# Swapping side chains in a nanobody against SdhE

The target is the FAD assembly factor SdhE from Rhodospirillales: MTRADTPPSSPDGLPPDGPTREARVKRLKFRSGHRGTKELDILFGAFAERHLDGMAAAELDAFERLLDLPDLEVYDWISGAAEPPAGPVGALVARIRAFRFRPEV

The starting nanobody, numbered sequentially rather than by an antibody scheme, is: QVQLVESGGGLVRPGGSLRLSCAASGSISDFKFVGWYRQAPGKQRELVARILDDGSTNYADSVKGRFTISRDNAKNAVYLQMNSLKPEDTAVYYCNAVPKGLSLENYWGQGTQVTVSS

Co-folded model of the target and the binder:
């Protein structure tokens, strides 16, 4: 229980004895930038870099489910062409959509 | 401000054909994808077909082999050829477009009614 707050020492950034969260976040960041659609890769990659480190486990679960869905379905939700599902996945869609709303100065 | 106007809907007997048109006020080469959705009374709006900027297409399973989406850049229009129509295809059909780039806005036409009935 009293494991020290130690930064990662390995090349991939994972701690030797606690790989579950940091390894998961790293893999989700990678998957976010490699969905297969240029616009979604950029959007999800940037969102993941900005927000995944701060997500609770339940929110990471929802994010992973969102990454498992087909790009065109997700694109429909982000663009507003279709309504996203209710619940945590839909809440993430709303956050990701808002993340791309840039005040064009 | 993209405006989309559908046309070509109407009443047709089962087994018949219709061709829907969607005219856009902006250049259709500026869209990531353009496509068709439909909504029957009491049901959620569903994807029918779309064509992406690279020319690839995506169809709902219920229309594969019967419907064909195409685009005509010179006329700034997108078409849905609907063959072998069934009563289950009865719906309002909407043109939809999403521009290229990261704005991720989407635009809708007002819809055109398609009714397949004896």
């Amino acid at each position: 229980m009293t494991r020290a707050d130690t930064p990662p020492s390995s090349p991939d950034g994972l701690p030797p004895d606690g790989p579950t969260r940091e390894a998961r976040v790293k893999r989700l960041k990678f998957r976010s930038g490699h969905r297969g659609t240029k616009e979604l890769d950029i959007l999800f990659g940037a969102f993941a870099e900005r927000h995944l480190d701060g997500m609770a486990a339940a929110e990471l679960d929802a994010f992973e489910r969102l990454l498992d869905l087909p790009d065109l379905e997700v694109y429909d939700w982000i663009s507003g062409a279709a309504e996203p599902p209710a619940g945590p996945v839909g809440a993430l869609v709303a956050r990701i959509r808002a993340f791309r709303f840039r005040p064009e100065v | 401000q993209v405006q989309l106007v559908e046309s070509g809907g109407g009443l047709v007997r089962p087994g018949g054909s219709l061709r829907l048109s969607c005219a856009a006020s902006g250049s259709i080469s500026d869209f990531k994808f353009v496509g068709w959705y439909r909504q029957a009374p009491g049901k959620q709006r569903e994807l029918v077909a779309r064509i992406l900027d690279d020319g690839s297409t995506n169809y709902a399973d219920s229309v594969k082999g019967r419907f064909t989406i195409s685009r005509d850049n010179a006329k700034n229009a997108v078409y849905l050829q609907m063959n072998s129509l069934k009563p289950e295809d009865t719906a309002v059909y909407y043109c939809n477009a999403v521009p290229k780039g990261l704005s991720l806005e989407n635009y809708w036409g007002q819809g055109t009614q398609v009714t397949v009935s004896s």

All structures and binding effects described here are computed predictions, and none has been measured.

## Lys32Leu

Q: Is Lys32Leu, in the binder's CDR1 loop, a gain or a loss for binding, in your view?

A: A predicted loss. The swap replaces a flexible, positively charged side chain with a branched hydrocarbon. Neither the starting design nor this variant has a reliable placement on the target, so contacts cannot explain the difference. The starting design remains the current lead.

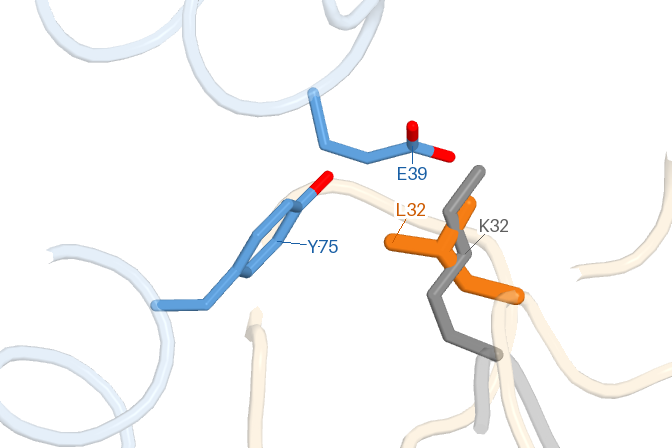
Lys32Leu is shown near target Glu39 and Tyr75, with the old side chain gray, the new one orange and the target's residues blue. In every panel, a dashed line is a polar contact in that particular model; the text follows the consensus of the predictions, so the two can differ.

## Leu104Glu+Asn106His

Q: What does Leu104Glu+Asn106His, in the binder's CDR3 loop, do to binding?

A: It weakens predicted binding. Position 104 trades a hydrophobic side chain for an acid, while 106 trades an amide for an imidazole ring. The binding mode stays uncertain, and the effects of the two swaps cannot be separated. Neither is kept.

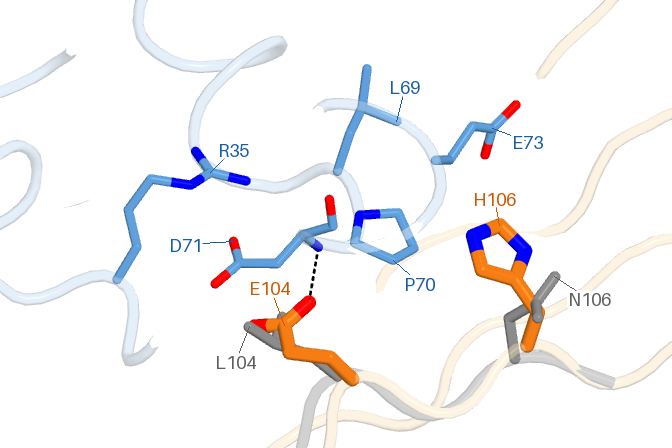
Leu104Glu+Asn106His is shown with target Arg35, Leu69, Pro70, Asp71 and Glu73, the old binder laid onto the new pose.

## Asn96Pro

Q: Does binding get worse or better with Asn96Pro, at the base of the binder's CDR3?

A: Worse, the prediction suggests, and the swap is dropped. Proline restricts the backbone and removes its hydrogen-bond donor, which might disturb the strand leading into the loop. There are no dependable contacts to check that idea against.

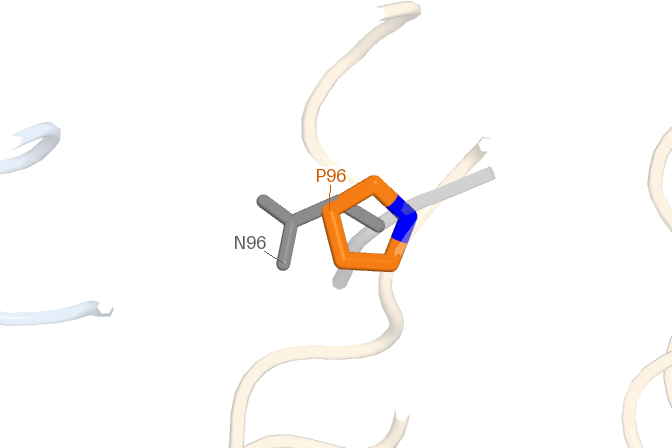
Asn96Pro is shown with the old binder laid onto the new pose and no target residue close enough to draw.

## Lys32Gly

Q: Would you estimate that Lys32Gly, in the binder's CDR1, improves, impairs or maintains binding?

A: It is expected to impair binding, so lysine stays. Glycine removes the side chain altogether. Since leucine also fares worse here, lysine's charge or reach may be useful, although the complex is too uncertain to identify a partner for it.

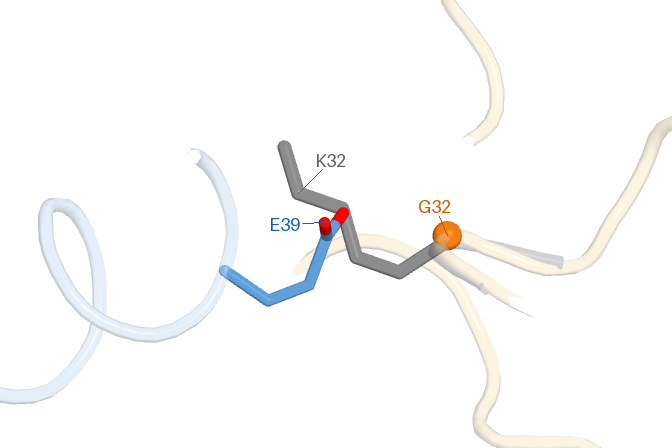
Lys32Gly is shown with target Glu39, the old binder laid onto the new pose.

## Lys32Glu+Arg50Pro

Q: Is Lys32Glu+Arg50Pro, spanning the binder's CDR1 and CDR2, a gain or a loss?

A: A loss, as modelled. One swap reverses a positive charge, and the other removes one while constraining the backbone. Either could be responsible, and no trustworthy interface emerges to tell them apart. The current lead is unchanged.

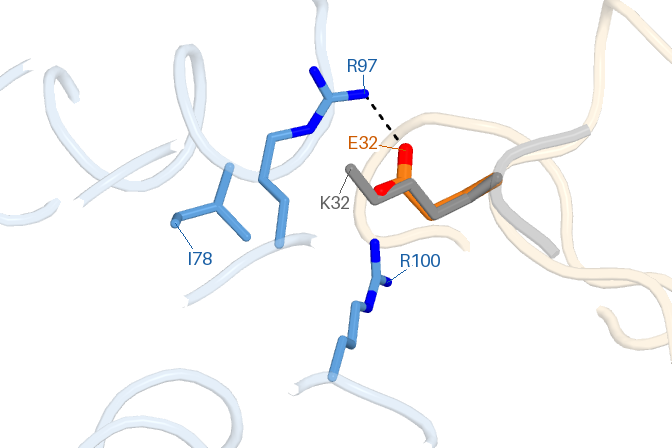
Lys32Glu is shown with target Ile78, Arg97 and Arg100, the old binder laid onto the new pose.

## Asn106Gln

Q: What does Asn106Gln, in the binder's CDR3, do to binding?

A: It weakens computed binding and is set aside. Glutamine keeps the amide and carries it one carbon farther from the backbone. With the binder's placement still unsettled, the result has no explanation in contacts.

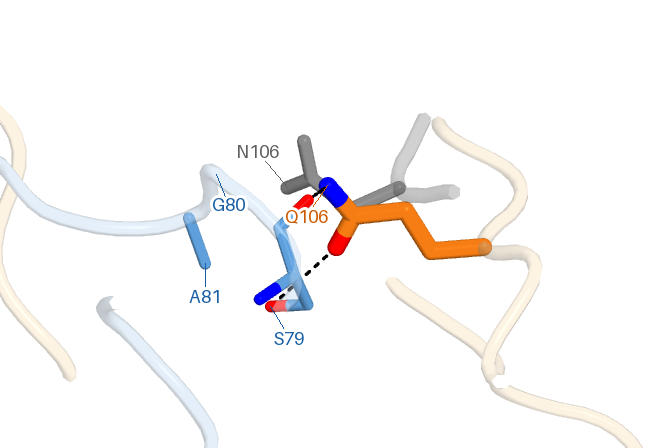
Asn106Gln is shown beside target Ser79, Gly80 and Ala81.

## Asn96Lys+Gly101Tyr

Q: Can you tell whether binding gets worse or better with Asn96Lys+Gly101Tyr in the binder's CDR3?

A: Worse, by prediction. The pair adds a positive charge at the loop's base and puts a bulky ring where flexible glycine was. It yields no convincing docked arrangement, so the cause remains open, and both swaps are discarded.

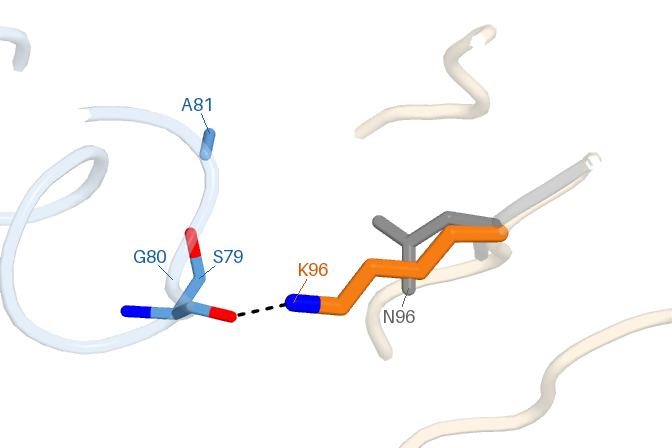
Asn96Lys is shown with target Ser79, Gly80 and Ala81, the old binder laid onto the new pose.

## Leu104Phe+Asn106Ser

Q: Does Leu104Phe+Asn106Ser, in the binder's CDR3, improve, impair or maintain binding?

A: It is predicted to improve binding greatly, and a well-defined interface replaces the earlier uncertainty. The binder's Phe104 nestles among target Glu39, Leu40, Leu43, Tyr75, Ile78 and Arg100, all in helices. The leucines, isoleucine and tyrosine offer hydrophobic surroundings suited to a phenyl ring, and the charged residues have carbon stretches that can also lie against it.

The binder's Ser106 hydrogen-bonds with target Ser79, including its backbone. The ring plausibly anchors the loop while serine steadies it, but this variant does not isolate either swap. Both are carried forward as the current lead.

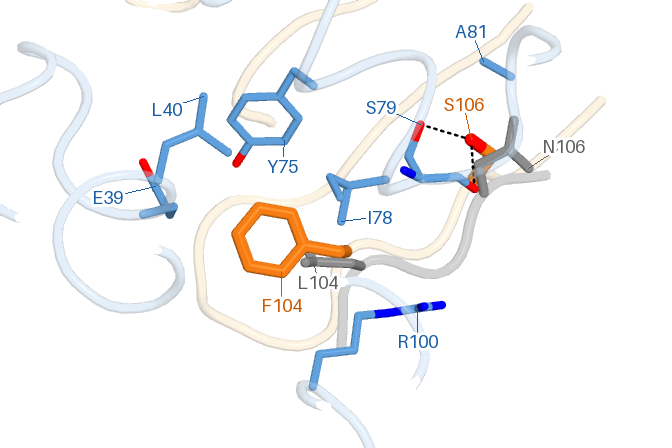
Leu104Phe+Asn106Ser is shown with target Glu39, Leu40, Tyr75, Ile78, Ser79, Ala81 and Arg100.

## Gly101Asp+Ser106Leu

Q: Would you call Gly101Asp+Ser106Leu, in the binder's CDR3, a gain or a loss?

A: A predicted gain. The binder's Gly101 had a backbone hydrogen bond to target Glu39, whereas Asp101 only grazes target Glu39 and Tyr75. At binder position 106, the hydrogen bonding to target Ser79 gives way to leucine resting against target Ala81, a nonpolar partner in a loop.

Elsewhere, binder Lys32 loses its packing and salt bridge with target Glu39, and binder Phe33 leaves target Tyr75. The new hydrophobic contact may outweigh polar bonds that must compete with water, but the contacts do not fully explain the gain. Both swaps join the current lead.

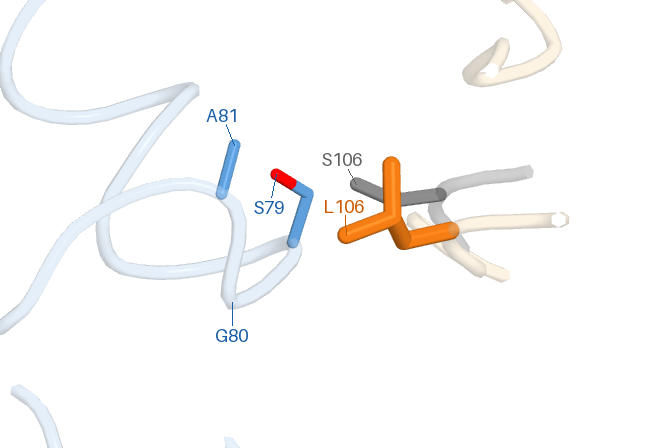
Ser106Leu is shown beside target Ser79, Gly80 and Ala81.

## Lys32Ile+Arg50His

Q: What does Lys32Ile+Arg50His, in the binder's CDR1 and CDR2, do to binding?

A: It sharply weakens predicted binding. In the current lead, binder Lys32 lies against target Tyr75, and binder Arg50 forms a salt bridge with target Asp76. The variant can no longer be placed reliably. Isoleucine lacks lysine's reach, and histidine is shorter than arginine and mostly uncharged, so either swap could undermine the grip on this helix. Neither is kept.

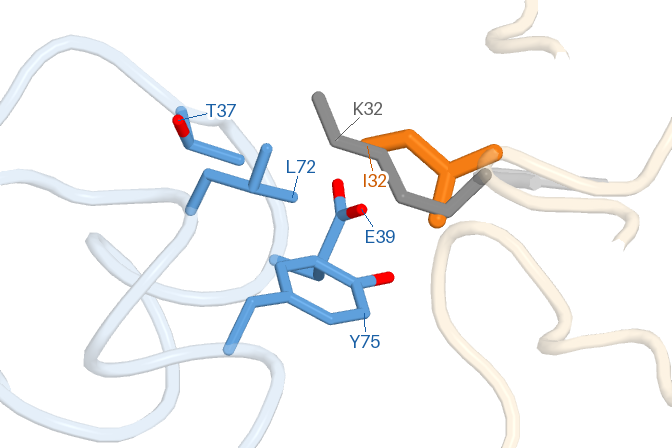
Lys32Ile is shown with target Thr37, Glu39, Leu72 and Tyr75, the variant laid onto the earlier design's pose.

## Arg50Phe+Leu52Ile

Q: Is binding worse or better with Arg50Phe+Leu52Ile, both in the binder's CDR2?

A: Far worse, as computed, and the docking becomes uncertain. Phenylalanine cannot reproduce the salt bridge from binder Arg50 to target Asp76. Isoleucine stays hydrophobic but branches nearer the backbone, which may spoil the fit that binder Leu52 has against target Leu72. Every variant replacing Arg50 so far fares worse, though always alongside a second swap. The current lead stands.

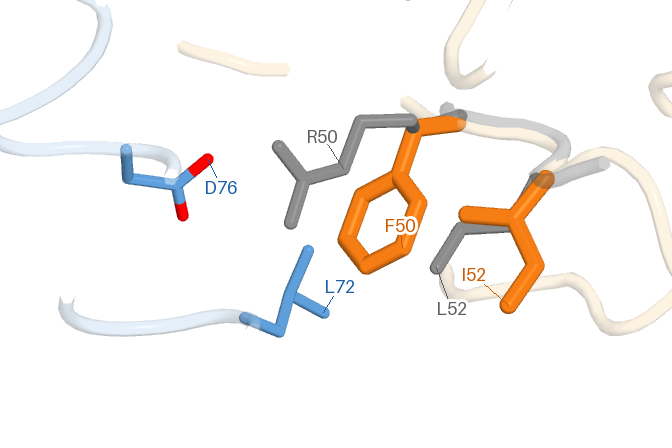
Arg50Phe+Leu52Ile is shown with target Leu72 and Asp76, the variant laid onto the earlier design's pose.

## Phe104Tyr

Q: Do you expect Phe104Tyr, in the binder's CDR3, to improve, impair or maintain binding?

A: It severely impairs modelled binding. The binder's Phe104 sits in the pocket that includes target Leu40, Leu43, Tyr75 and Ile78, whereas the tyrosine variant finds no dependable position. The only addition is a hydroxyl, which suggests that the pocket lacks either room or a hydrogen-bond partner at the ring's tip. Phenylalanine stays.

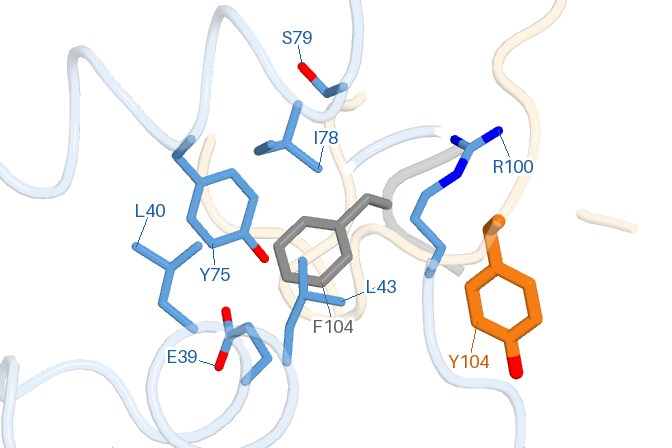
Phe104Tyr is shown with target Glu39, Leu40, Leu43, Tyr75, Ile78, Ser79 and Arg100, the variant laid onto the earlier design's pose.

## Leu102Gly

Q: In your view, is Leu102Gly, in the binder's CDR3, a gain or a loss?

A: A gain, according to the prediction. Binder Leu102 was nestled against target Glu39 and Ile42, while glycine merely brushes Glu39. Meanwhile, binder Phe33 picks up a contact with target Ala81. Glycine permits backbone angles that leucine disfavors, so the loop may relax and let the binder seat itself better. The local contacts alone do not account for the result. Gly102 becomes part of the current lead.

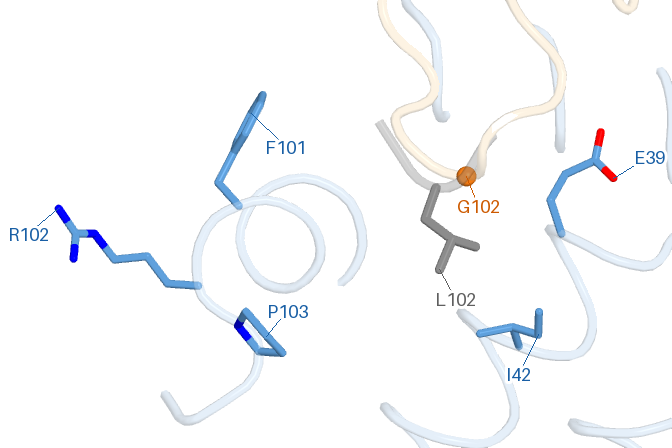
Leu102Gly is shown with target Glu39, Ile42, Phe101, Arg102 and Pro103.

## Phe104Trp

Q: What does Phe104Trp, in the binder's CDR3, do to binding?

A: It greatly weakens expected binding. In the current lead, binder Phe104 contacts target Glu39, Leu40, Leu43, Tyr75, Ile78 and Arg100, and now Ser79 as well. With tryptophan, the arrangement of the complex is in doubt. Its fused rings are still aromatic but are probably too broad for this space. The swap is dropped.

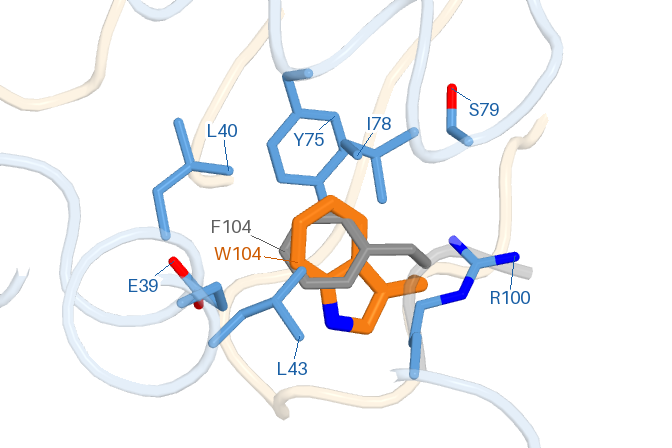
Phe104Trp is shown among target Glu39, Leu40, Leu43, Tyr75, Ile78, Ser79 and Arg100.

## Phe104Ile

Q: Does binding get worse or better with Phe104Ile in the binder's CDR3?

A: Much worse, by prediction. The ring's contacts with the target helices give way to an ill-defined interface. Isoleucine is hydrophobic, but it is shorter and branched, and probably cannot fill the space that a flat ring does. This agrees with the starting design, which has leucine here and also lacks a settled placement. Phe104 is retained.

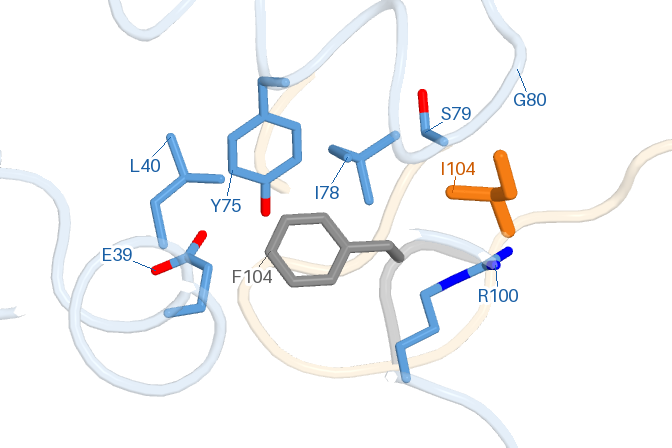
Phe104Ile is shown with target Glu39, Leu40, Tyr75, Ile78, Ser79, Gly80 and Arg100, the variant laid onto the earlier design's pose.

## Leu52Val+Ser103Leu

Q: Would you estimate that Leu52Val+Ser103Leu, in the binder's CDR2 and CDR3, improves, impairs or maintains binding?

A: It is computed to impair binding heavily, leaving no credible binding mode. Valine may be too short to reach target Leu72 as binder Leu52 does. Binder Ser103 makes a backbone hydrogen bond to target Arg100. Leucine could keep that bond in principle, but its bulk might shift the loop next to binder Phe104. Either swap could be the cause, and neither is kept.

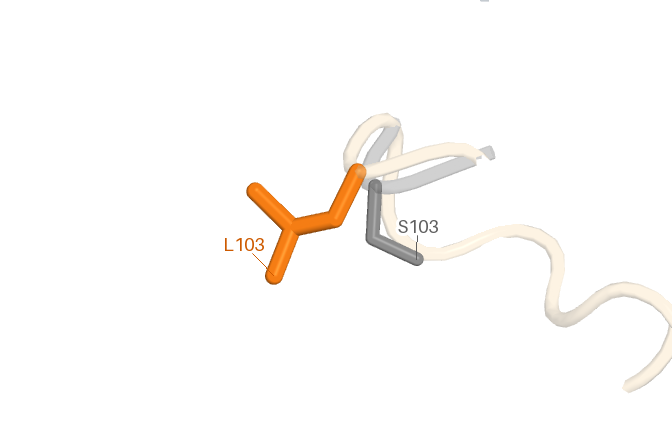
Ser103Leu is shown with no target residue close enough to draw.

## Phe104His

Q: Is Phe104His, in the binder's CDR3, a gain or a loss for binding?

A: A large predicted loss, with the binder's position again unresolved. Histidine keeps a flat ring, but a smaller and more polar one. It probably makes a poor substitute for phenylalanine against target Leu40, Leu43 and Ile78, whose side chains offer its nitrogens no hydrogen bonds. The current lead is unchanged.

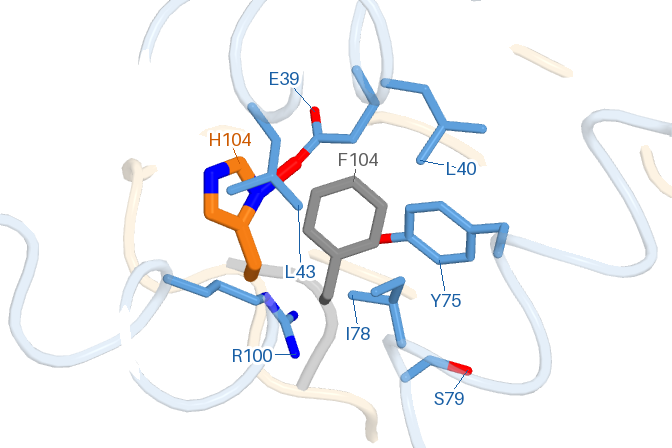
Phe104His is shown among target Glu39, Leu40, Leu43, Tyr75, Ile78, Ser79 and Arg100.

## The resulting design

The best design overall carries Gly101Asp+Leu102Gly+Leu104Phe+Asn106Leu relative to the start. It is predicted to bind far better than the starting nanobody, and its interface is modelled with confidence.

Its sequence is: QVQLVESGGGLVRPGGSLRLSCAASGSISDFKFVGWYRQAPGKQRELVARILDDGSTNYADSVKGRFTISRDNAKNAVYLQMNSLKPEDTAVYYCNAVPKDGSFELYWGQGTQVTVSS

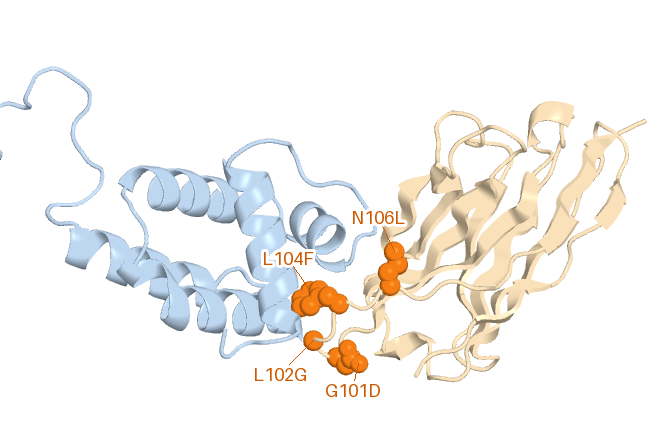
The whole final complex is shown with the target pale blue, the binder pale orange and the side chains that differ from the start as orange spheres.

## What SdhE wants from a binder

The predictions most clearly favor phenylalanine at binder position 104, seated among target Glu39, Leu40, Leu43, Tyr75, Ile78, Ser79 and Arg100. Tyrosine, tryptophan, isoleucine and histidine each fare far worse as single swaps, pointing to a need for a flat, nonpolar ring of just this size.

Around that ring, the favored CDR3 has Val98 against target Tyr75 and Ser79, Ser103 making a backbone hydrogen bond to target Arg100, and hydrophobic Leu106 against target Ala81. Glycine is preferred to leucine at binder position 102 despite touching less of the target. The binder's Asp101 and Leu106 are supported only as a pair.

Outside CDR3, the predictions favor keeping the binder's long Lys32 against target Tyr75, its positive Arg50 paired with target Asp76, and its nonpolar Leu52 against target Leu72, although the evidence for the last two comes only from double swaps. Binder Phe33 rests on target Ala81, whose backbone hydrogen-bonds with the binder's framework Tyr37; neither binder position is tested by a swap.

The predictions argue against the prolines tried at binder positions 50 and 96, against combining a shorter side chain at 52 with a bulkier one at 103, and against giving up Lys32 or Arg50. Above all, they disfavor changing the size, shape or polarity of the binder's Phe104.